Client: An aspartate sits in a loop of my target, facing an antibody's arginine. The target is a putative pre-16S rRNA nuclease from Balneolaceae.

Its sequence is: MTAAYGRYLGIDVGSKRVGIARSDLFKSFASPVGTFSPEESFQEVRRQVESEGPIEGIVVGWPLTPQGDPTHSTELVKEYIKELGRKFPDIKIHREDERYSSRKARKILVESGVPKKKREEKGRVDQAAAAYLLQEFLDSNPNI

The starting antibody Fv is: VH: EVTLKESGPALVKPTQTLTLTCTFSGFSLSTSNVGVGWIRQPPGKALEWLANIDWQDQKYYNPSLKNRLTISKDTSKNQVVLTMTNMDPVDTATYYCARTSNNGVMVWGQGTMVTVSS VL: DIQMTQSPSSLSASVGDRVTITCLASEDIDDDLAWYQQKPGKAPKLLIYAADMLESGVPSRFSGSGSGTDYTLTISSLQPEDFATYYCQQHYTQVWTFGGGTKVEIK

A model of the two together, with the target as the first chain:
């Protein structure tokens, strides 16, 4: 039996900016890819699927209030997920609860040694948040 | 355009081995997340999943048909083959091949009717 | 195995009616649920995947909802071409199972 392999993508959706991260082929480690406009983010996902694959799945951060209720951002993410599913119907899309994830994304940037000035750039926070949520998903699902 | 076509005998005697071939076009089994599966339907009854083979050559079988099923692929010919041993009249059904993915059955073939009788 | 209990097994309805079909999984299947339509003498056709994702070309009167173990297919305004048998199917595990089917008949 040949061991299965393939990358996962992690996506942190915002109205103006979308952060993207990617795993290695054996789904052990997530790293940032970049930050894109929503429209450009679909182009980047396609590039990853076509050129950097195989892509086995996509993890999308799912924003909720601390009480677990939907927000305005939840509806934005829901529409993004619908478009992903239409464009990539063969790829499983996972929703990952991202309550409190912004604080942890900033910790990742501090621990990586990125200077404070660069850590405050909005694009770096977004793609670090994508890497964090993807890493949490991979750590919680070691047998995928 | 994705198409799949089942071929094989319309009539099989009890105890014989059934061999069905799925010939497909419009996709390749080397494409990530893609698979081919087999589903059957006895006349007037519900759908029953039989087997899947995926792009990484992973094979999965319905456990209720234990040791009767074998699935294989020939990627160069765009074919998937199902064998089912020890056929019985209760195995009379329409057999479908299908393009599958991580989201289930995406495209169905037209099906082929297989009758098992003496 | 994950058992899929589909209800009702059949129903009669008129054109224009709102129709709901339910599918209950024996355990949480994390939205790994698809709905298929089958007309007599024809192969099934995918309607909904991932519990609520409408397949390309499927009319918007079809919708899927639910989560966990409880899922629903809704036809908001039944049309003549919608009289068919409908199946749900889980693919959460590598052993796939179908519901028993729901036959929608003209009243």
């Amino acid at each position: 039996m040949t061991a299965a392999y393939g990358r996962y993508l992690g996506i942190d959706v915002g109205s103006k900016r979308v952060g993207i991260a990617r795993s290695d082929l054996f789904k052990s480690f997530a790293s940032p890819v970049g930050t894109f406009s929503p429209e450009e983010s679909f182009q980047e996902v396609r590039r990853q699927v076509e050129s950097e694959g195989p892509i086995e799945g996509i993890v999308v951060g799912w924003p909720l209030t601390p009480q677990g209720d939907p927000t305005h951002s939840t509806e934005l993410v829901k529409e993004y997920i619908k478009e992903l599913g239409r464009k990539f119907p063969d790829i499983k899309i996972h929703r990952e609860d991202e309550r409190y994830s912004s604080r942890k994304a900033r910790k990742i940037l501090v621990e990586s040694g990125v200077p404070k000035k660069k850590r405050e750039e909005k694009g770096r926070v977004d793609q670090a948040a994508a890497a964090y949520l993807l890493q949490e998903f991979l750590d919680s699902n070691p047998n995928i | 355009e994705v198409t799949l076509k089942e071929s094989g005998p319309a009539l099989v005697k009890p105890t014989q081995t059934l061999t069905l071939t799925c010939t497909f076009s419009g996709f390749s089994l080397s494409t990530s997340n893609v698979g081919v599966g087999w589903i059957r339907q006895p006349p007037g009854k519900a759908l029953e999943w039989l087997a899947n083979i995926d792009w990484q050559d992973q094979k999965y079988y319905n456990p209720s048909l234990k040791n009767r099923l074998t699935i294989s692929k020939d990627t160069s010919k765009n074919q998937v083959v199902l064998t089912m041993t020890n056929m019985d009249p209760v195995d009379t059904a329409t057999y479908y091949c299908a393009r599958t993915s991580n989201n289930g059955v995406m495209v169905w073939g037209q099906g082929t009717m297989v009758t098992v009788s003496s | 195995d994950i058992q899929m209990t589909q209800s009702p097994s059949s129903l009669s309805a008129s054109v224009g009616d709102r129709v709901t079909i339910t599918c209950l999984a024996s355990e949480d299947i994390d939205d790994d649920l698809a709905w298929y339509q089958q007309k007599p003498g024809k192969a099934p056709k995918l309607l909904i995947y991932a519990a609520d994702m409408l397949e390309s070309g499927v009319p918007s009167r079809f919708s899927g909802s639910g989560s966990g173990t409880d899922y629903t297919l809704t036809i908001s305004s039944l049309q003549p071409e919608d009289f068919a048998t409908y199946y749900c199917q889980q693919h959460y595990t590598q052993v796939w199972t179908f519901g028993g089917g729901t036959k929608v008949e003209i009243k």

Consultant: That aspartate is D90. Numbering is sequential along each chain; antibody residues carry VH or VL, and unprefixed residues belong to the target. Structures and binding effects alike are computed rather than measured, with each verdict resting on a prediction model's assessment of the interface. Each variant is compared with the parent, the best design so far.

Client: VH R99 forms a salt bridge with D90. What about R to K at position 99?

Consultant: It is computed to be highly unfavorable, and no reliable pose emerges. Lysine keeps the charge, so arginine's reach or its forked hydrogen-bonding group probably matters.

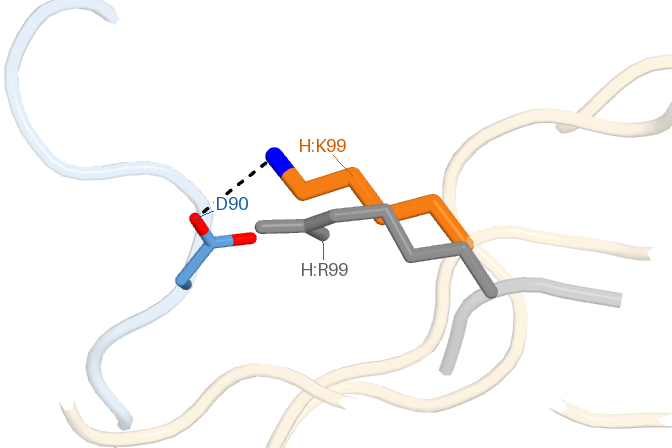
R to K at VH position 99 beside target D90, with the old side chain gray, the new one orange and the target blue. Each close-up shows one of several predicted models, with close polar atoms joined by dashes; only those that persist from model to model count as bonds in the text.

Client: VH Q56 rests against A4 and hydrogen-bonds to the Y5 backbone. How does Q to L at position 56 fare?

Consultant: By the score it is far inferior, with the antibody's placement uncertain. Leucine's side chain cannot hydrogen-bond, which may leave that backbone without a partner.

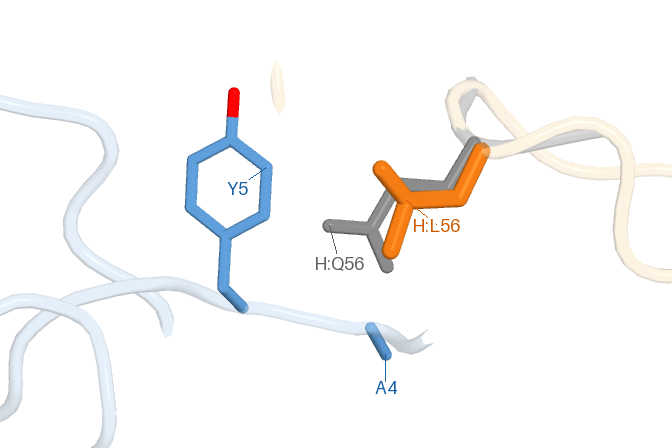
Q to L at VH position 56, overlaid on the parent's pose, with target A4 and Y5.

Client: Suppose we pair N to H at VH position 33 with D to T at VL position 32. The asparagine bonds to the I55 backbone and touches D90; the aspartate lies against K92 in a salt bridge.

Consultant: The pair is computed to be strongly unfavorable and gives no dependable complex. Polar contacts may be disturbed on both chains, but the substitutions' effects cannot be separated.

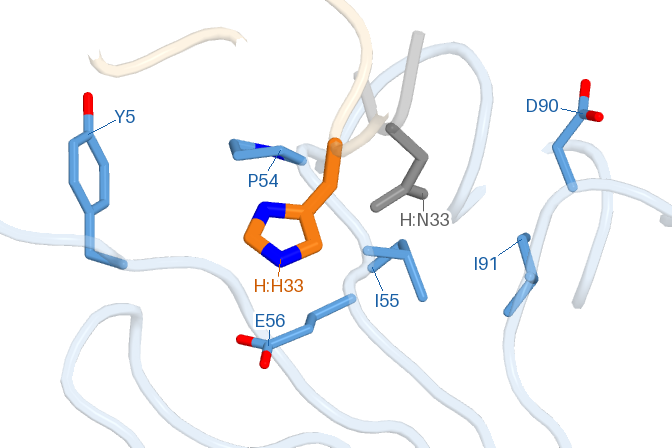
N to H at VH position 33, near target P54, I55, E56 and D90.

Client: VH W55 leans on P54, and VH S101 on D90. What of W to N at position 55 with S to L at position 101?

Consultant: That variant is much inferior by the score, and its pose is unresolved. Losing an aromatic face against proline could be responsible, as could crowding D90 with a greasy side chain.

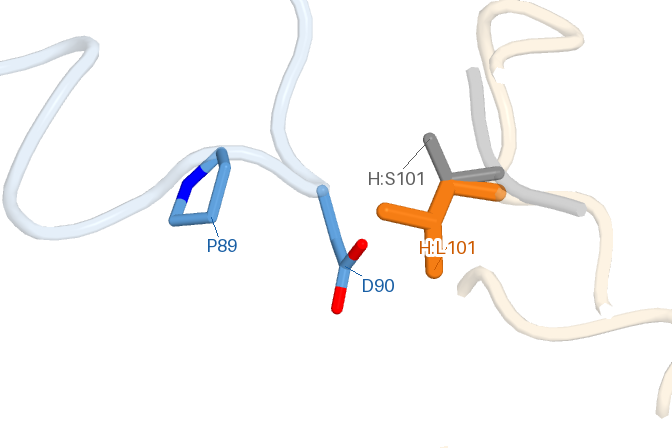
S to L at VH position 101, overlaid on the parent's pose, with target P89 and D90.

Client: VH N103 hydrogen-bonds to the backbone of P89 and I91. And N to Q at position 103?

Consultant: This is computed to be very unfavorable, leaving no trustworthy contacts to inspect. The amide survives, but an extra methylene probably pushes it out of register with the backbone.

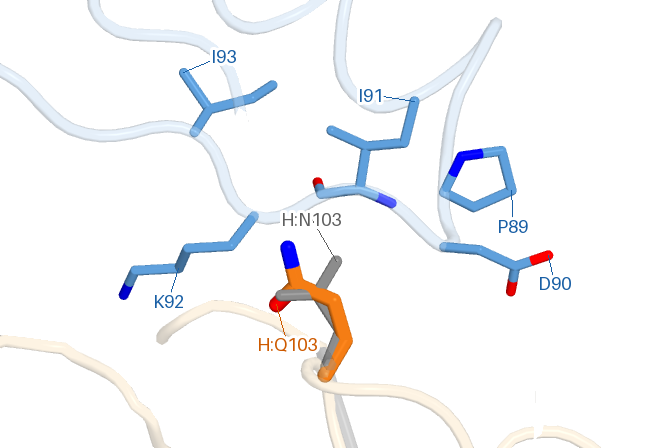
N to Q at VH position 103, overlaid on the parent's pose, with target P89 through I93.

Client: Back to VL D32 and its salt bridge with K92. What does D to Q at position 32 do?

Consultant: It is superior by the score and becomes the parent. Glutamine gives up the salt bridge, hydrogen-bonds to the I93 backbone and to H94, and lies against that histidine. Elsewhere, VH N102 meets K92, and VL M53 leaves K82 for I81 and I93. A longer side chain that both donates and accepts hydrogen bonds seems suited to this strand.

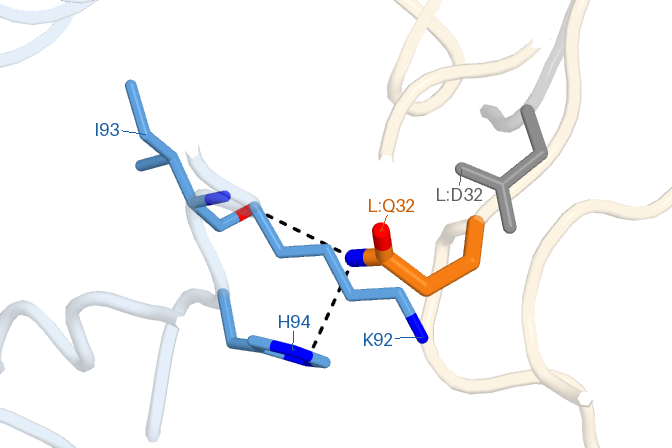
D to Q at VL position 32, with target K92, I93 and H94.

Client: In this parent, VH Q58 sits against A4. How about Q to I at position 58?

Consultant: The substitution is computed to be unfavorable. Isoleucine only grazes T2 and A4, so its shape may fit poorly against the target's N-terminus.

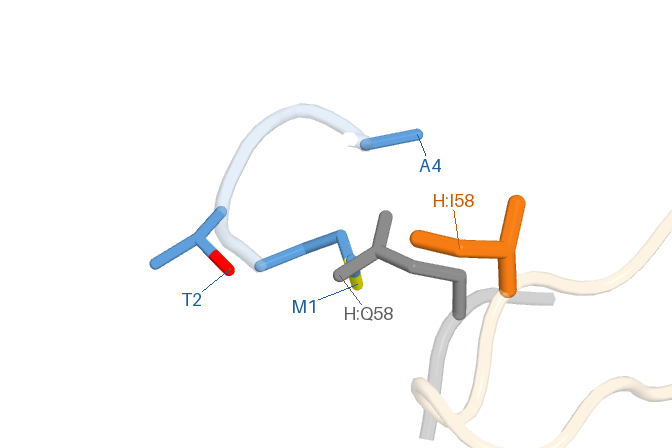
Q to I at VH position 58, with target M1, T2 and A4.

Client: Consider N to R at VH position 103 plus D to N at VL position 52. The old residues bond to the P89 and I91 backbone and form a salt bridge with R95, respectively.

Consultant: Together they are far inferior by the score, with no convincing pose. Arginine may be too long, as glutamine seems to be there, and the other substitution removes a charge pair. Either could account for it.

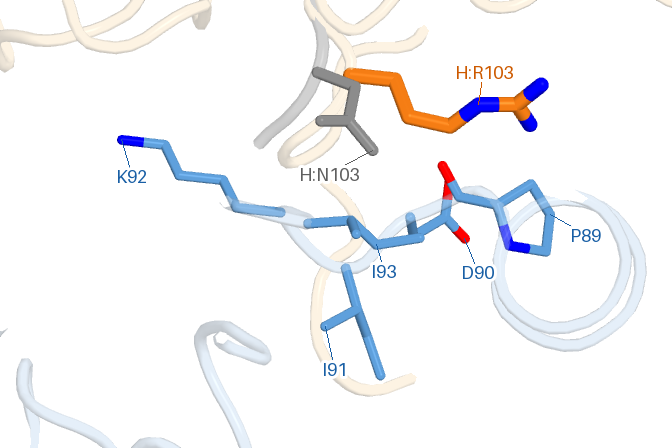
N to R at VH position 103, overlaid on the parent's pose, with target P89 through I93.

Client: VH V34 just brushes D90, while VL M53 nestles against I81 and I93. What about V to I at VH position 34 with M to G at VL position 53?

Consultant: This combination is computed to be markedly unfavorable, and its docking is uncertain. Glycine has no side chain to cover the isoleucines, a plausible cause, though the added VH bulk may contribute.

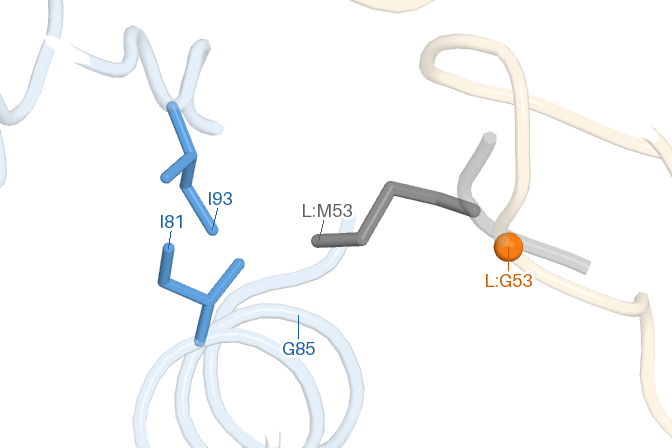
M to G at VL position 53, with target I81, G85 and I93.

Client: What if D90's salt-bridge partner, VH R99, changes from R to Y at position 99?

Consultant: Tyrosine is inferior by the score, by a wide margin, and yields no reliable arrangement. Taken with lysine, it suggests that D90 needs both arginine's charge and its geometry.

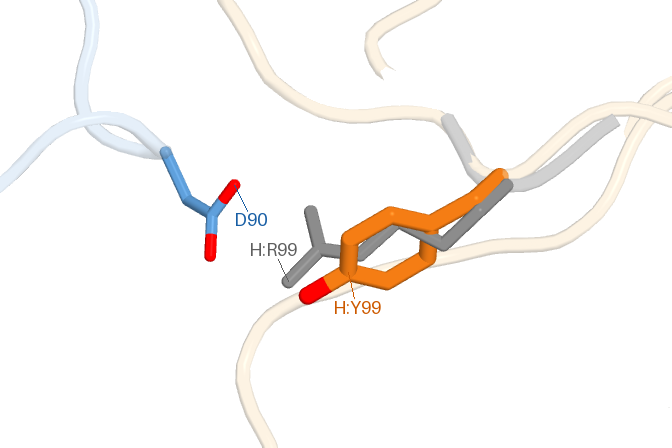
R to Y at VH position 99, overlaid on the parent's pose, with target D90.

Client: VH N33 still bonds to the I55 backbone. How does N to F at position 33 compare?

Consultant: It is computed to be unfavorable. The ring presses against P54, I55 and E56, but the hydrogen bond disappears. VH W55 also loses P54, VH Q58 loses A4, and VL M53 loses I93, so the bulk may be levering the interface apart.

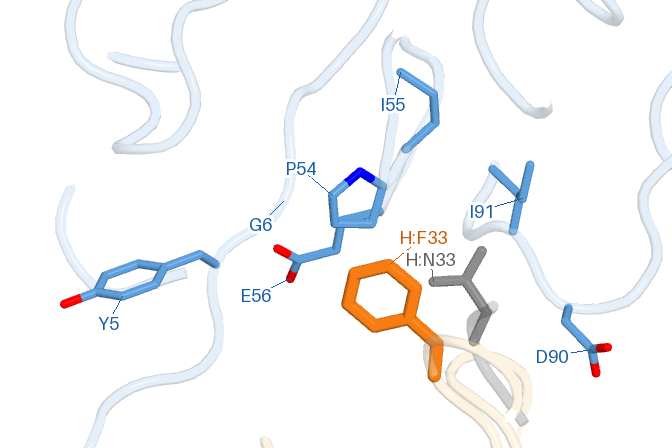
N to F at VH position 33, near target P54, I55, E56 and D90.

Client: VL D30 hydrogen-bonds to H94 in the parent. What follows from D to N at position 30?

Consultant: This one is computed to be favorable and joins VL Q32 in the parent. Asparagine keeps the bond and also settles against H94. VH Q56 reaches P54, VL Q32 touches K92, and VH N102 bonds to D90 backbone to backbone, although VL M53 loses I93. A neutral amide may tolerate close packing better than a carboxylate, which is costly to strip of water.

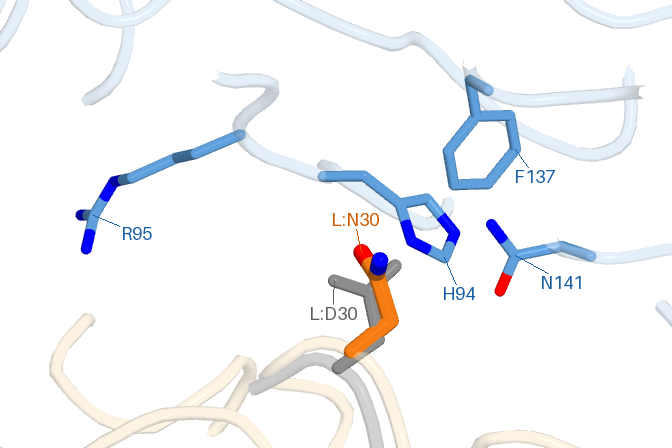
D to N at VL position 30, with target H94, R95, F137 and N141.

Client: Now take M to I at position 53 and Q to K at position 94, both in VL. The methionine contacts I81, and the glutamine scarcely reaches A4 and E56.

Consultant: By the score the variant is superior, so both carry forward. Isoleucine covers I81 and I93, and lysine forms a salt bridge with E56. VH Q56 regains its Y5 backbone bond, while the P54, K92 and D90 contacts just acquired drop away. Hydrophobic fit and charge pairing may both help, but neither substitution is tested alone.

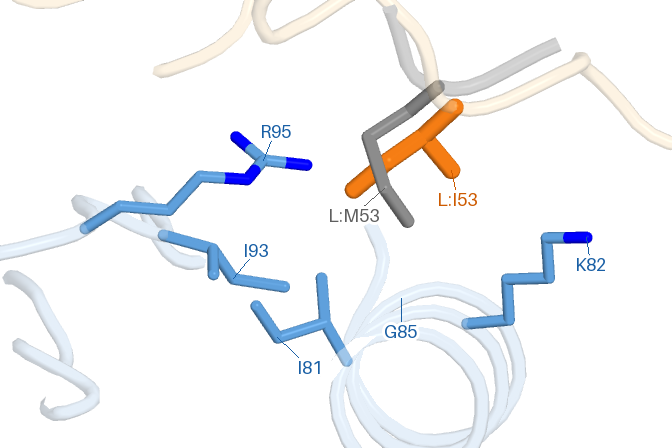
M to I at VL position 53, near target I81, G85 and I93.

Client: VL Y92 hydrogen-bonds to N141, rests on I144, and bonds to K92 through its own backbone. What about Y to V at position 92?

Consultant: Valine is inferior by the score. Only the backbone bond remains, and VL K94 loses its salt bridge with E56. Tyrosine's length and hydroxyl are probably needed to engage the target's C-terminal tail.

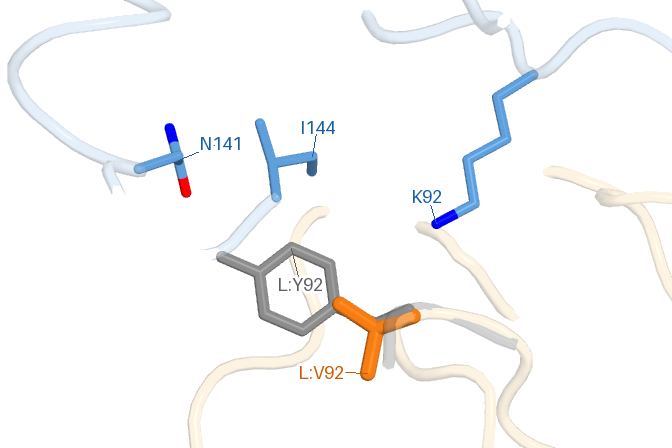
Y to V at VL position 92, with target K92, N141 and I144.

Client: VH S32 makes only glancing contact with P54. And S to D at position 32?

Consultant: The two are about level by the score, so the parent stays. Aspartate sits more closely against P54, but proline offers its charge no partner, which may be why little changes.

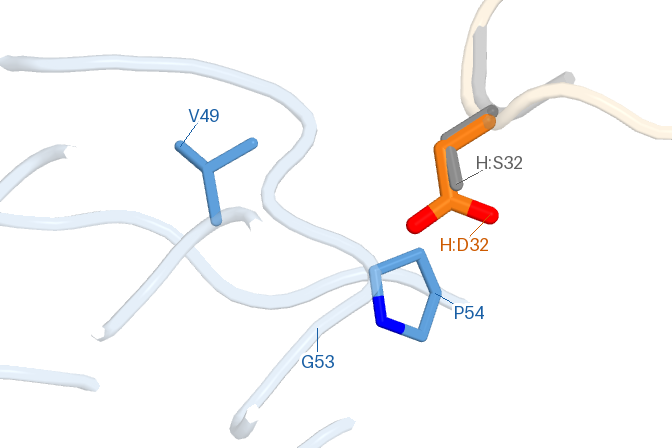
S to D at VH position 32, with target V49, G53 and P54.

Client: With VH Q58 against A4, how does Q to V at position 58 fare?

Consultant: It is computed to be roughly neutral, and glutamine is retained. Valine preserves the A4 contact that isoleucine loosens in an earlier parent, so fit seems to matter more here than polarity.

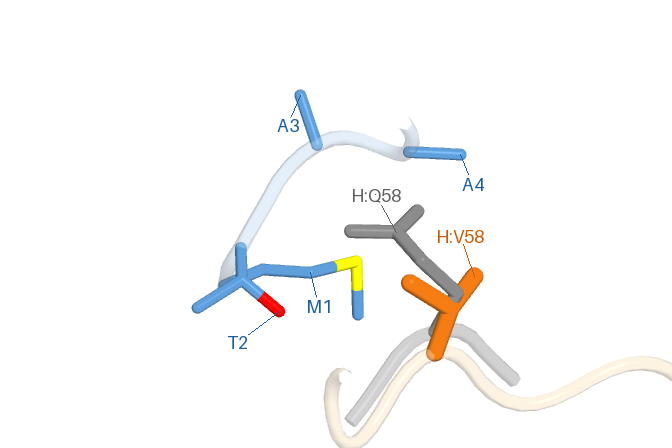
Q to V at VH position 58, with target M1 through A4.

Client: Which design stands highest overall?

Consultant: The one with four VL substitutions: D to N at position 30, D to Q at position 32, M to I at position 53 and Q to K at position 94. It is far superior to the start by the score, and its interface is predicted with confidence.

Its sequence is: VH: EVTLKESGPALVKPTQTLTLTCTFSGFSLSTSNVGVGWIRQPPGKALEWLANIDWQDQKYYNPSLKNRLTISKDTSKNQVVLTMTNMDPVDTATYYCARTSNNGVMVWGQGTMVTVSS VL: DIQMTQSPSSLSASVGDRVTITCLASEDINDQLAWYQQKPGKAPKLLIYAADILESGVPSRFSGSGSGTDYTLTISSLQPEDFATYYCQQHYTKVWTFGGGTKVEIK

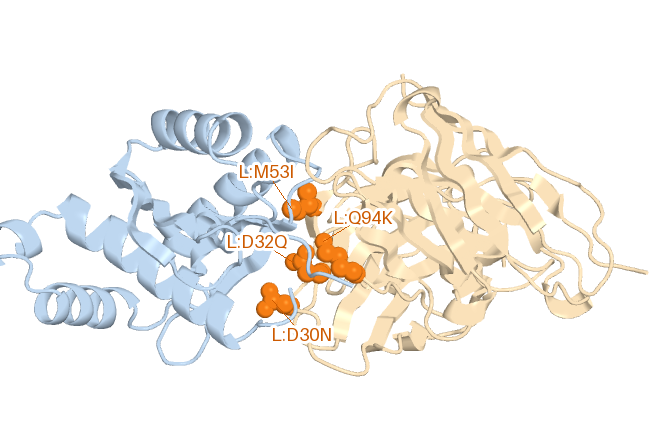
The whole final complex, with the target pale blue, the binder pale orange and side chains that differ from the start as orange spheres.

Client: So what does this target want from a binder?

Consultant: The predictions favor VH R99 opposite D90, and amides that reach the target's backbone: VH N33, VH Q56 and VH N103. Around H94 they prefer neutral VL N30 and VL Q32 to aspartates, and at the tail they prefer VL Y92 to valine. With less certainty, since the evidence comes from paired substitutions, they support VH W55 on P54, a small VH S101, a hydrophobic VL I53 over I81 and I93, an acidic VL D52 at R95 and a basic VL K94 at E56.

VH positions 32 and 58 allow some variation. The predictions argue against replacing the arginine, lengthening VH N103, or trading a hydrogen bond to the target's backbone for hydrophobic bulk.